Minibinder designs against 3-hydroxyacyl-CoA dehydrogenase

The starting design was a 64-residue, three-helix minibinder that lay along one helix of its target, 3-hydroxyacyl-CoA dehydrogenase. Every structure and effect described here came from a computed prediction of the interface, and none was measured.

Target sequence: MVELPIVTDDSGFPDPAPLVANLALCVVEILAGARNIDQLSRWVSDDVFIHLLRRSAIAARTRRLTGATVQRPRLLVGDPVVARPLDGVVEAVVLVHQPNRSRAVAIRLDAVGERWRASAISVL

Starting binder: MDEFDGMSEEEKKAFAEAHAEEIKQKGTQSERSIKRHIRIAKRKGETGLAEVMELTYRIVFEEQ

The predicted pose of the binder on its target:
């Protein structure tokens, strides 16, 4: 579920684990060419957006050079390992499994107003 | 170094055209936002990415 609305609980912040899992899924799909990066623009910082755009362009070039076509990947998302080092900060790592490989996605979320925004995303 | 250093001008153009089409379909990127991203890419020394984003900008907001 890539386009989740902000869902707040009684404490005022959304549960970060489902968001982290969905962001990791979306990021892997973007790198595969199967998802529009603009769908994440409201959920990520400018620096993260630029980082992902660069990564997607490199991935697209690799597919072109190898003759690969864009295919919607079949993905299984592992349970995120989530830490809350400070109020308003989440640091998480989640594995995204593809048929041919698994990738670790590291995500930092910062609270912005009453929702989370990714301030860092690394695909390991 | 610039991770775009292996991309040809044709590859940059193809990516920019595809990205511009996505923006036109969804309307999810403002003119100000794309300009801000271009400035960030230039400041980081990402010359190839900045060129791609400048072409994307022209396709979406200007006519060729």
């Amino acid at each position: 579920m890539v386009e989740l609305p902000i869902v707040t609980d009684d404490s005022g912040f959304p549960d970060p684990a489902p968001l982290v899992a969905n962001l990791a899924l979306c990021v892997v799909e973007i790198l595969a060419g199967a998802r529009n990066i603009d769908q994440l623009s409201r959920w990520v910082s400018d620096d993260v957006f630029i980082h992902l755009l660069r990564r997607s362009a490199i991935a697209a070039r690799t597919r072109r050079l190898t003759g690969a076509t864009v295919q919607r990947p079949r993905l299984l998302v592992g349970d995120p390992v989530v830490a809350r080092p400070l109020d308003g900060v989440v640091e998480a790592v989640v594995l995204v499994h593809q048929p041919n490989r698994s990738r670790a996605v590291a995500i930092r979320l910062d609270a912005v107003g009453e929702r989370w925004r990714a301030s860092a995303i690394s695909v390991l | 170094m610039d991770e775009f250093d292996g991309m040809s001008e044709e590859e940059k153009k193809a990516f920019a055209e595809a990205h511009a089409e996505e923006i036109k379909q969804k309307g999810t990127q403002s003119e100000r936002s794309i300009k801000r991203h271009i400035r960030i890419a230039k400041r980081k020394g990402e010359t190839g990415l900045a060129e791609v984003m400048e072409l994307t900008y022209r396709i979406v907001f200007e006519e060729q």

At one end of that helix, target D46 and D47 formed salt bridges with binder R36 and K44. In the middle, the hydrophobic target residues F49, I50 and L53 met binder side chains including F15, H37, I40, L49 and M53. Farther along, target R54 and R61 paired with binder E46 and E11. Each new design made one or more replacements in the baseline, the best binder up to that point.

The first design made the replacement E46S, at a loop glutamate that lay against target R54 and formed a salt bridge with it. Predicted binding was much weaker, and the binder could not be placed reliably. Serine is short and neutral, so losing the charge pair was the likely cause.

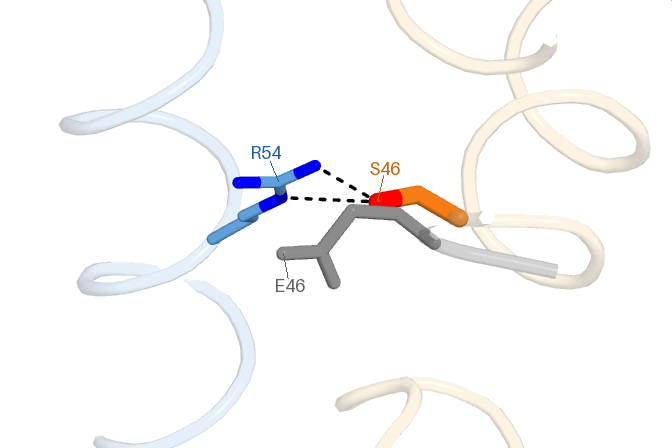
E46S beside target R54, with the old side chain gray, the new one orange and the target's residues blue. These views use one predicted model apiece and draw its polar contacts as dashes; only those that persist from model to model count as bonds in the text.

I40K changed a residue on the binder's second helix that rested on target D46 and I50. The modelled interaction got weaker, and no dependable pose emerged. Although target acids lay nearby, lysine probably made a poorer partner for the hydrophobic I50.

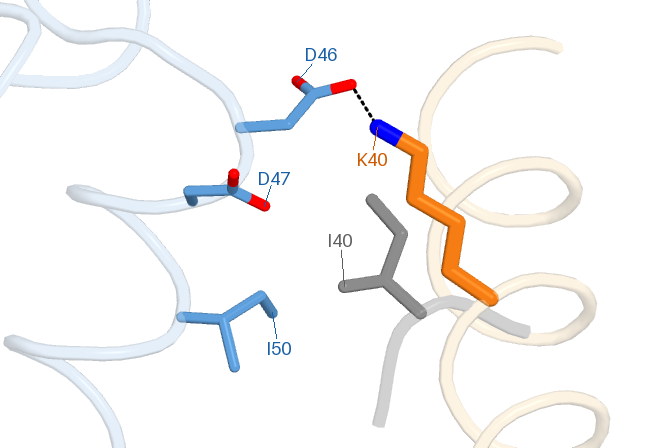
I40K with target D46, D47 and I50.

E3D and E22D shortened two binder glutamates, the first touching target R54 and I58 and the second target N36. The pair was predicted to be harmless but offered no gain and was not kept. Binder D3 only grazed its partners, while D22 stayed against N36 and added a hydrogen bond involving the backbone. Both charges were preserved, and the small contact changes may have offset each other.

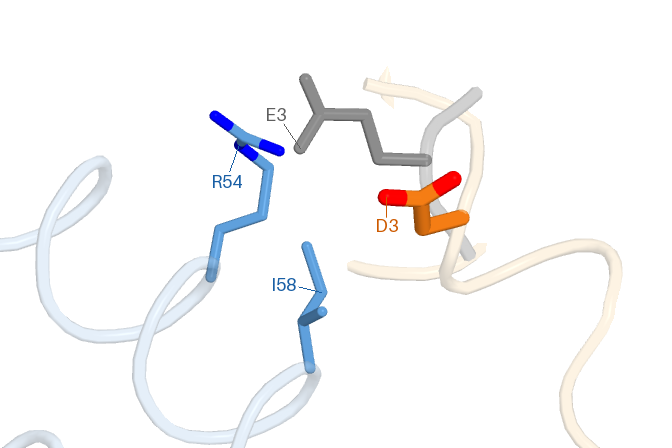
E3D near target R54 and I58.

The next design combined F15H, where the phenylalanine covered target L53 and A57, with E22Q, beside target N36. Predicted affinity was far lower, with no trustworthy placement of the binder. A more polar ring, a lost charge or their combination could have been responsible.

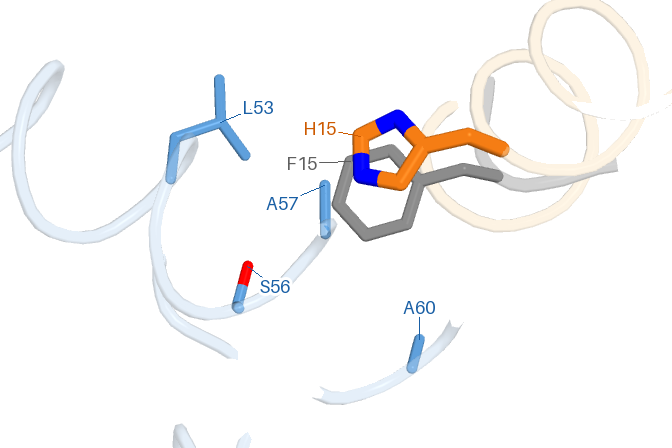
F15H among target L53, S56, A57 and A60.

E3A, I40F and M53L came together. Binder E3 had touched target R54 and I58, I40 had touched target D46 and I50, and M53 had touched target L53. The set was predicted to be harmful and left the pose uncertain. Phenylalanine may have been too bulky for its site, but its effect could not be separated from the others.

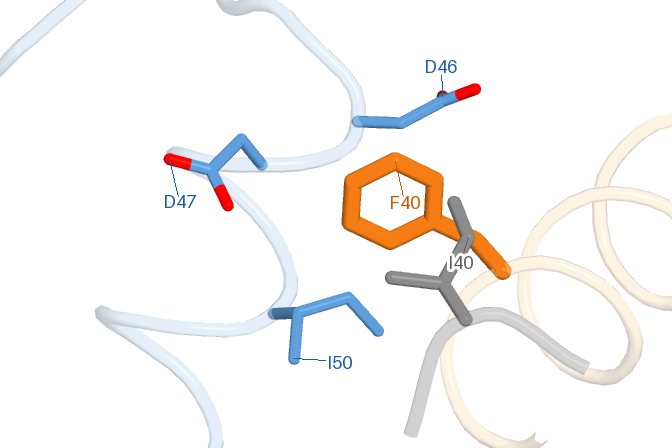
I40F beside target D46, D47 and I50.

E3W put a large aromatic side chain at the loop position next to target R54 and I58. This was expected to reduce affinity, and it gave no reliable complex. Since the design with aspartate here had held level, an acid may have suited this arginine-rich surface better.

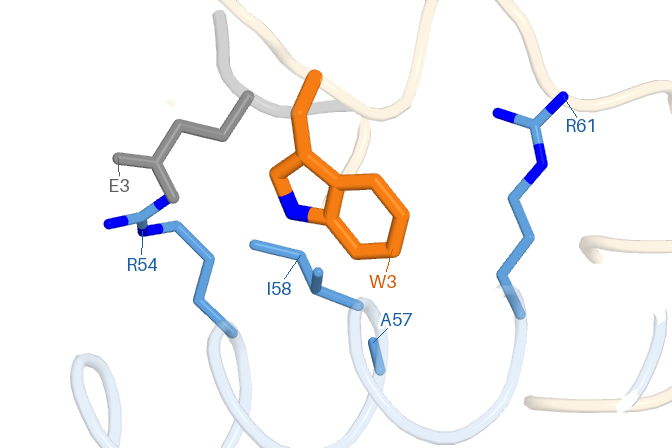
E3W with target R54, A57, I58 and R61.

With the starting design still the baseline, G48A added a methyl group in the binder's third helix, where glycine had no steady contact with the target. Predicted binding was much stronger, and this became the baseline. The alanine made no lasting contact either, but binder D2 gained a salt bridge to target R54 and binder F4 reached target I58. Alanine favors a helix more than glycine does, so it may have helped by steadying the fold.

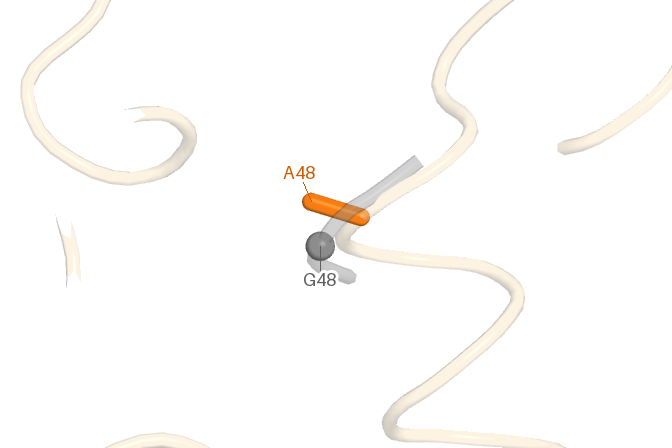
G48A, with no target residue near enough to be drawn.

T28I replaced a loop threonine that hydrogen-bonded to target D38 in the new baseline. Predicted affinity was lower, so threonine stayed. The isoleucine lay against target D38 and Q39, while binder E22 gained a backbone hydrogen bond with target N36 and binder L49 met target R54. These additions apparently did not repay exchanging a hydroxyl for hydrocarbon beside an acid.

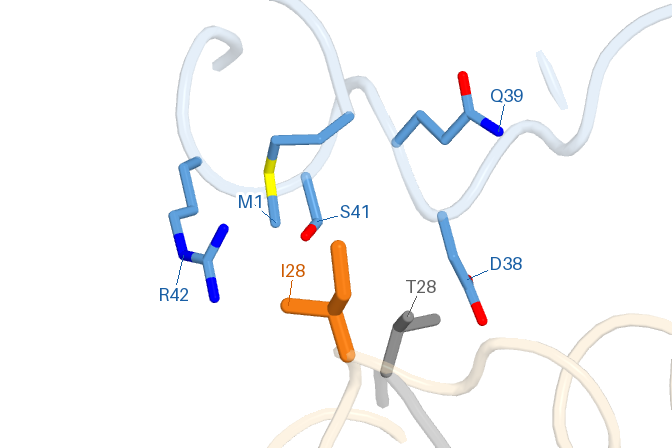
T28I near target D38, Q39, S41 and R42.

Another design joined E9P, F15H and A41V. Binder E9 had no consistent partner, F15 covered target L53 and A57, and A41 just brushed target I50. The modelled interaction got stronger, and all three were carried forward. The binder shifted, bringing its H15 and A14 against target R61, its A18 onto target A60 and its E17 into a backbone hydrogen bond with target R64. Binder M7 and E11 no longer packed against R61, and F4 left target A57. The proline made no steady contact, and the valine lightly touched target I50 and L53. F15H had also appeared in a design predicted to be much weaker, so its effect may have depended on its companions and the pose, and no one replacement could take the credit.

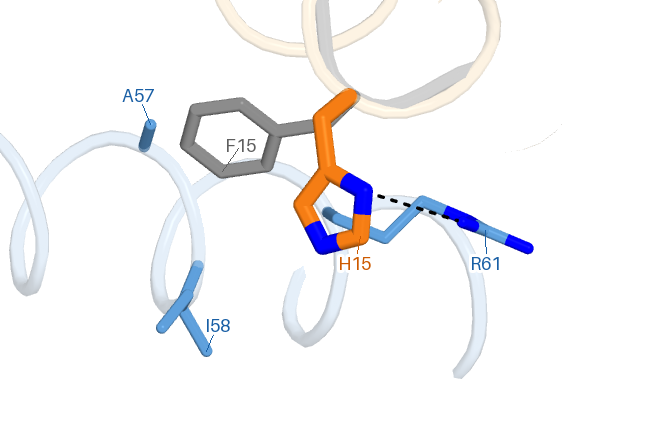
F15H with target A57, I58 and R61, the old binder laid onto the new pose.

H37M and L49M followed. In the shifted pose, binder H37 hydrogen-bonded to target D38 and leaned on F49 and L53, while binder L49 lay against target R54. The pair was predicted to be very harmful and was dropped. No convincing pose was found. Methionine cannot reproduce histidine's hydrogen bonding or leucine's branched shape, and either loss could have mattered.

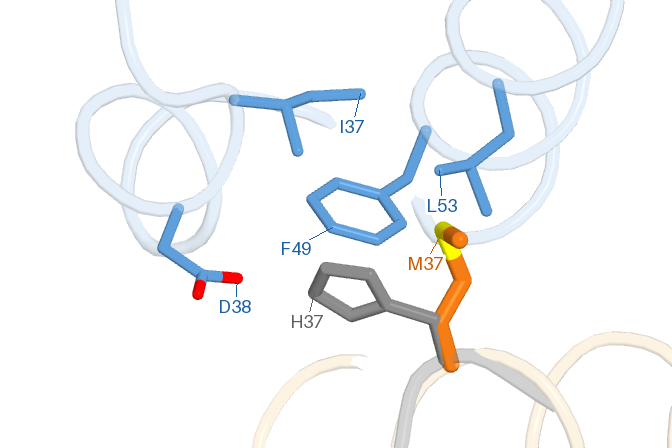
H37M with target I37, D38, F49 and L53, the variant laid onto the earlier design's pose.

E46T revisited the glutamate that paired with target R54 and now also touched target I50. Predicted binding became far weaker, the placement was unreliable, and the baseline stood. Threonine and serine had fared alike, which suggested that this position needed glutamate's charge, reach or both.

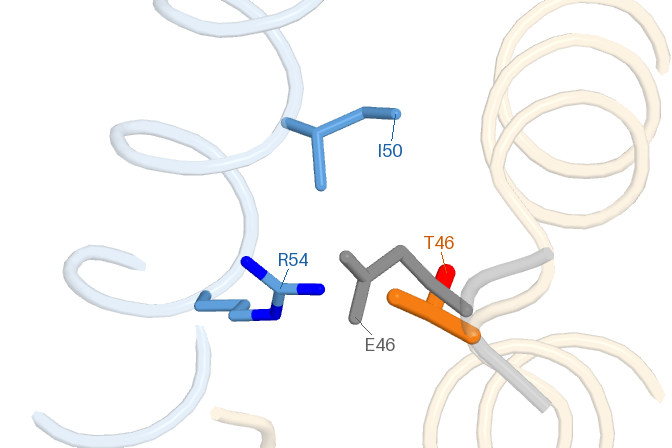
E46T beside target I50 and R54.

A18G removed a methyl group on the binder's first helix that nestled among target A60, R61 and R64. It was expected to reduce affinity sharply and was not adopted. Glycine only skimmed R64, and binder E11 lost its salt bridge to R61, A14 its contact with R61 and E17 its hydrogen bond with R64. The alanine probably both filled a small space and kept this stretch helical.

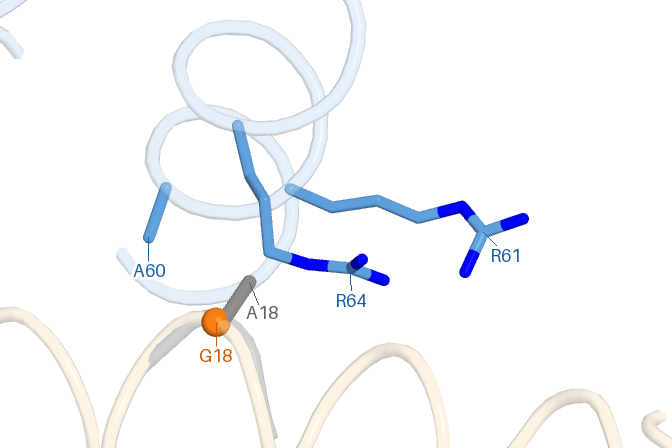
A18G among target A60, R61 and R64.

K26M changed a first-helix lysine that rested on target V70. Predicted affinity was higher, and the replacement entered the baseline. Methionine kept V70 and also reached target A34. Binder T28 gained contacts with target A34 and R35, and binder E3 paired with target R55, although binder E21 lost its salt bridge to target R64. A long, uncharged side chain likely suited these nonpolar loop residues better.

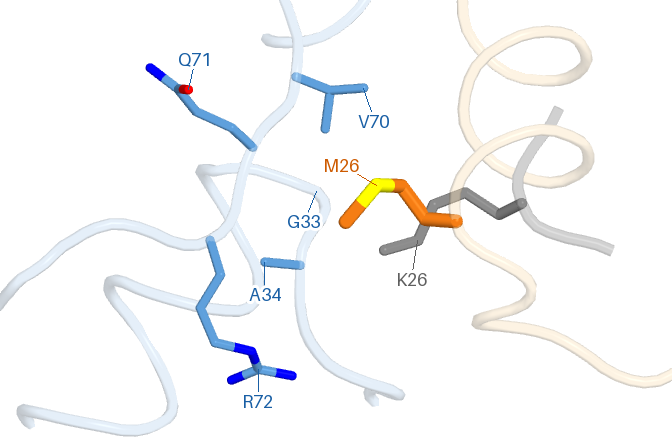
K26M near target G33, A34, V70, Q71 and R72.

E22S, T28A and H37A shortened three side chains. Binder E22 had paired with target R63 and touched A60 and V70. Binder T28 had lain against target A34 and R35 with a backbone hydrogen bond to N36, and binder H37 had hydrogen-bonded to target D38 while touching F49 and L53. The modelled interaction got much weaker, and the design was set aside. The serine offered R63 only a hydrogen bond, binder A28 lost steady contact, and A37 retained only F49. New contacts elsewhere, including a restored bridge from binder E21 to target R64, apparently could not offset the combined losses.

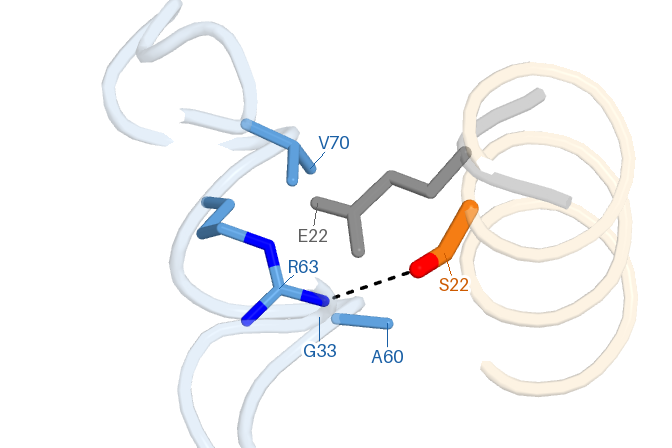
E22S with target G33, A60, R63 and V70.

Next came E3S, H15F and K44N. Binder E3 had paired with target R55 and touched I58, binder H15 had rested on target R61, and binder K44 had paired with target D47 beside I50. Predicted affinity fell a long way, and none was kept. The serine made a backbone hydrogen bond with R61, the phenylalanine met target A60 and R61, and the asparagine held only I50. Both salt bridges disappeared, as did the one from binder D2 to target R54. That loss of charge pairing was a plausible cause, though the ring change may have contributed.

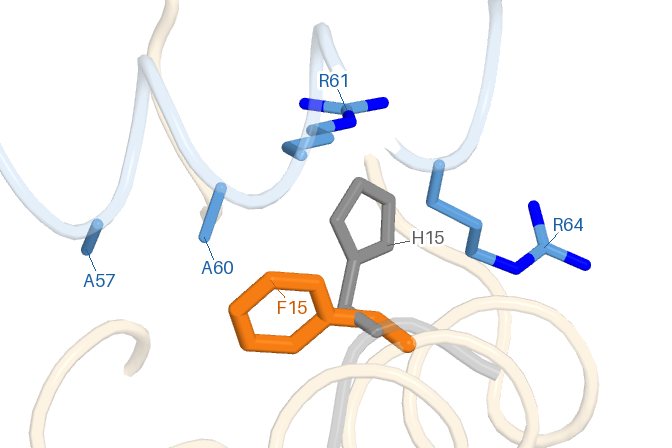
H15F with target A57, A60, R61 and R64, the old binder laid onto the new pose.

L49K replaced the third-helix leucine that lay against target R54. It was predicted to be strongly harmful, leaving the baseline unchanged. There was no dependable pose to inspect, but lysine probably gave up nonpolar packing while bringing a positive charge close to the arginine.

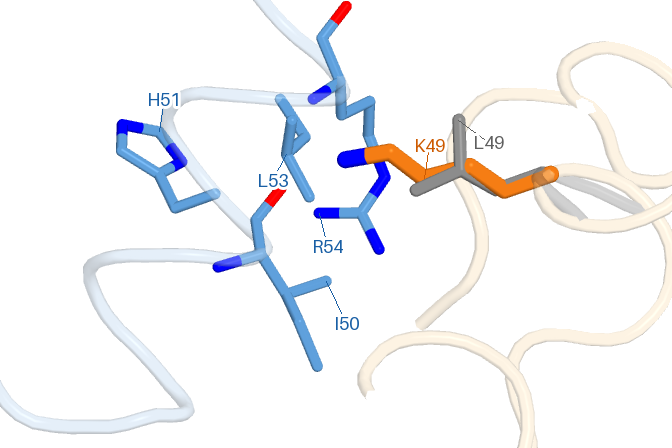
L49K with target I50, H51, L53 and R54, the variant laid onto the earlier design's pose.

H19L and Q29V altered a histidine lying over target S56, A57 and A60 and a loop glutamine that scarcely reached target I37. Together they were expected to enhance affinity, and both joined the baseline. The leucine sat on S56 and A57, and the valine settled against target I37 and F49. Binder H15 gained target I58, E21 paired with target R64 and G27 made a backbone hydrogen bond with target N36, while the bridge to target R55 and the contacts of binder M26 and T28 with target A34 were lost. Better hydrophobic packing was a likely reason, though neither replacement was tested alone.

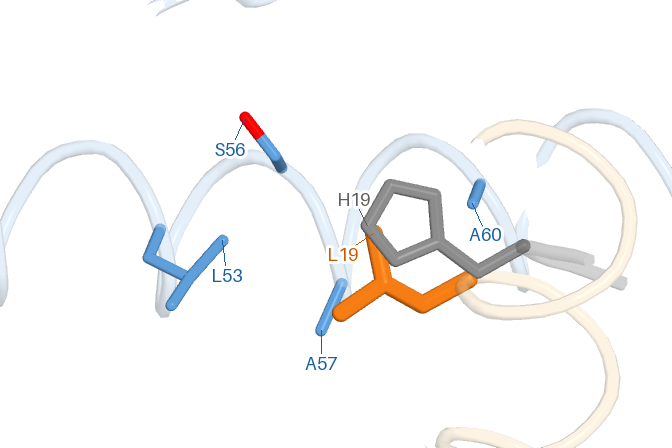
H19L among target L53, S56, A57 and A60.

A14S, L19M and R36M changed an alanine touching target R61, the leucine on target S56 and A57, and an arginine paired with target D46. Predicted binding was about the same, so the baseline was retained. The serine hydrogen-bonded to R61, binder M19 met target L53 and A57, and M36 had no steady partner. Binder H37 also lost its hydrogen bond to D46, while binder E17 gained a salt bridge to target R64. Gains at one end of the target helix may have balanced losses at the other.

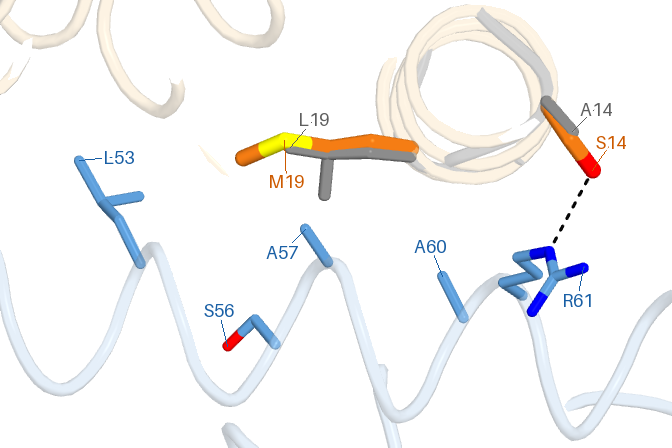
L19M and A14S with target L53, S56, A57, A60 and R61.

The best design overall carried E9P, F15H, H19L, K26M, Q29V, A41V and G48A. Its predicted binding was far stronger than that of the start, and its interface was modelled with confidence.

Final binder: MDEFDGMSPEEKKAHAEALAEEIKQMGTVSERSIKRHIRIVKRKGETALAEVMELTYRIVFEEQ

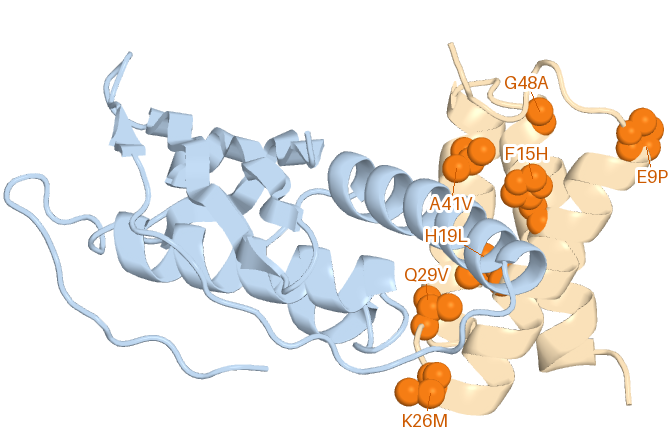
The whole final complex, with the target pale blue, the binder pale orange and the side chains that differ from the start as orange spheres.

Taken together, the predictions favored a binder that covered the hydrophobic middle of the target helix and matched the charges on either side. The clearest requirements lay around target R54, with glutamate at binder position 46 and a nonpolar leucine at 49. Single replacements also supported alanine at binder 18 against target A60, R61 and R64, methionine at 26 against target V70, a hydrophobic isoleucine at 40 against target I50, and a helix-favoring alanine at 48 that needed no direct contact.

Support was less direct for hydrophobic residues at binder 19 and 29, facing target A57 and target I37 and F49, and for histidines at binder 15 and 37, because these changed only in groups. The same held for the salt bridges from binder E22 to target R63 and from binder K44 to target D47, while the bridge from binder R36 was dispensable in one combination. The predictions argued against short neutral residues at binder 46, lysine at 40 or 49, glycine at 18 or 48, tryptophan in place of the acid at 3, and isoleucine in place of the polar threonine at 28.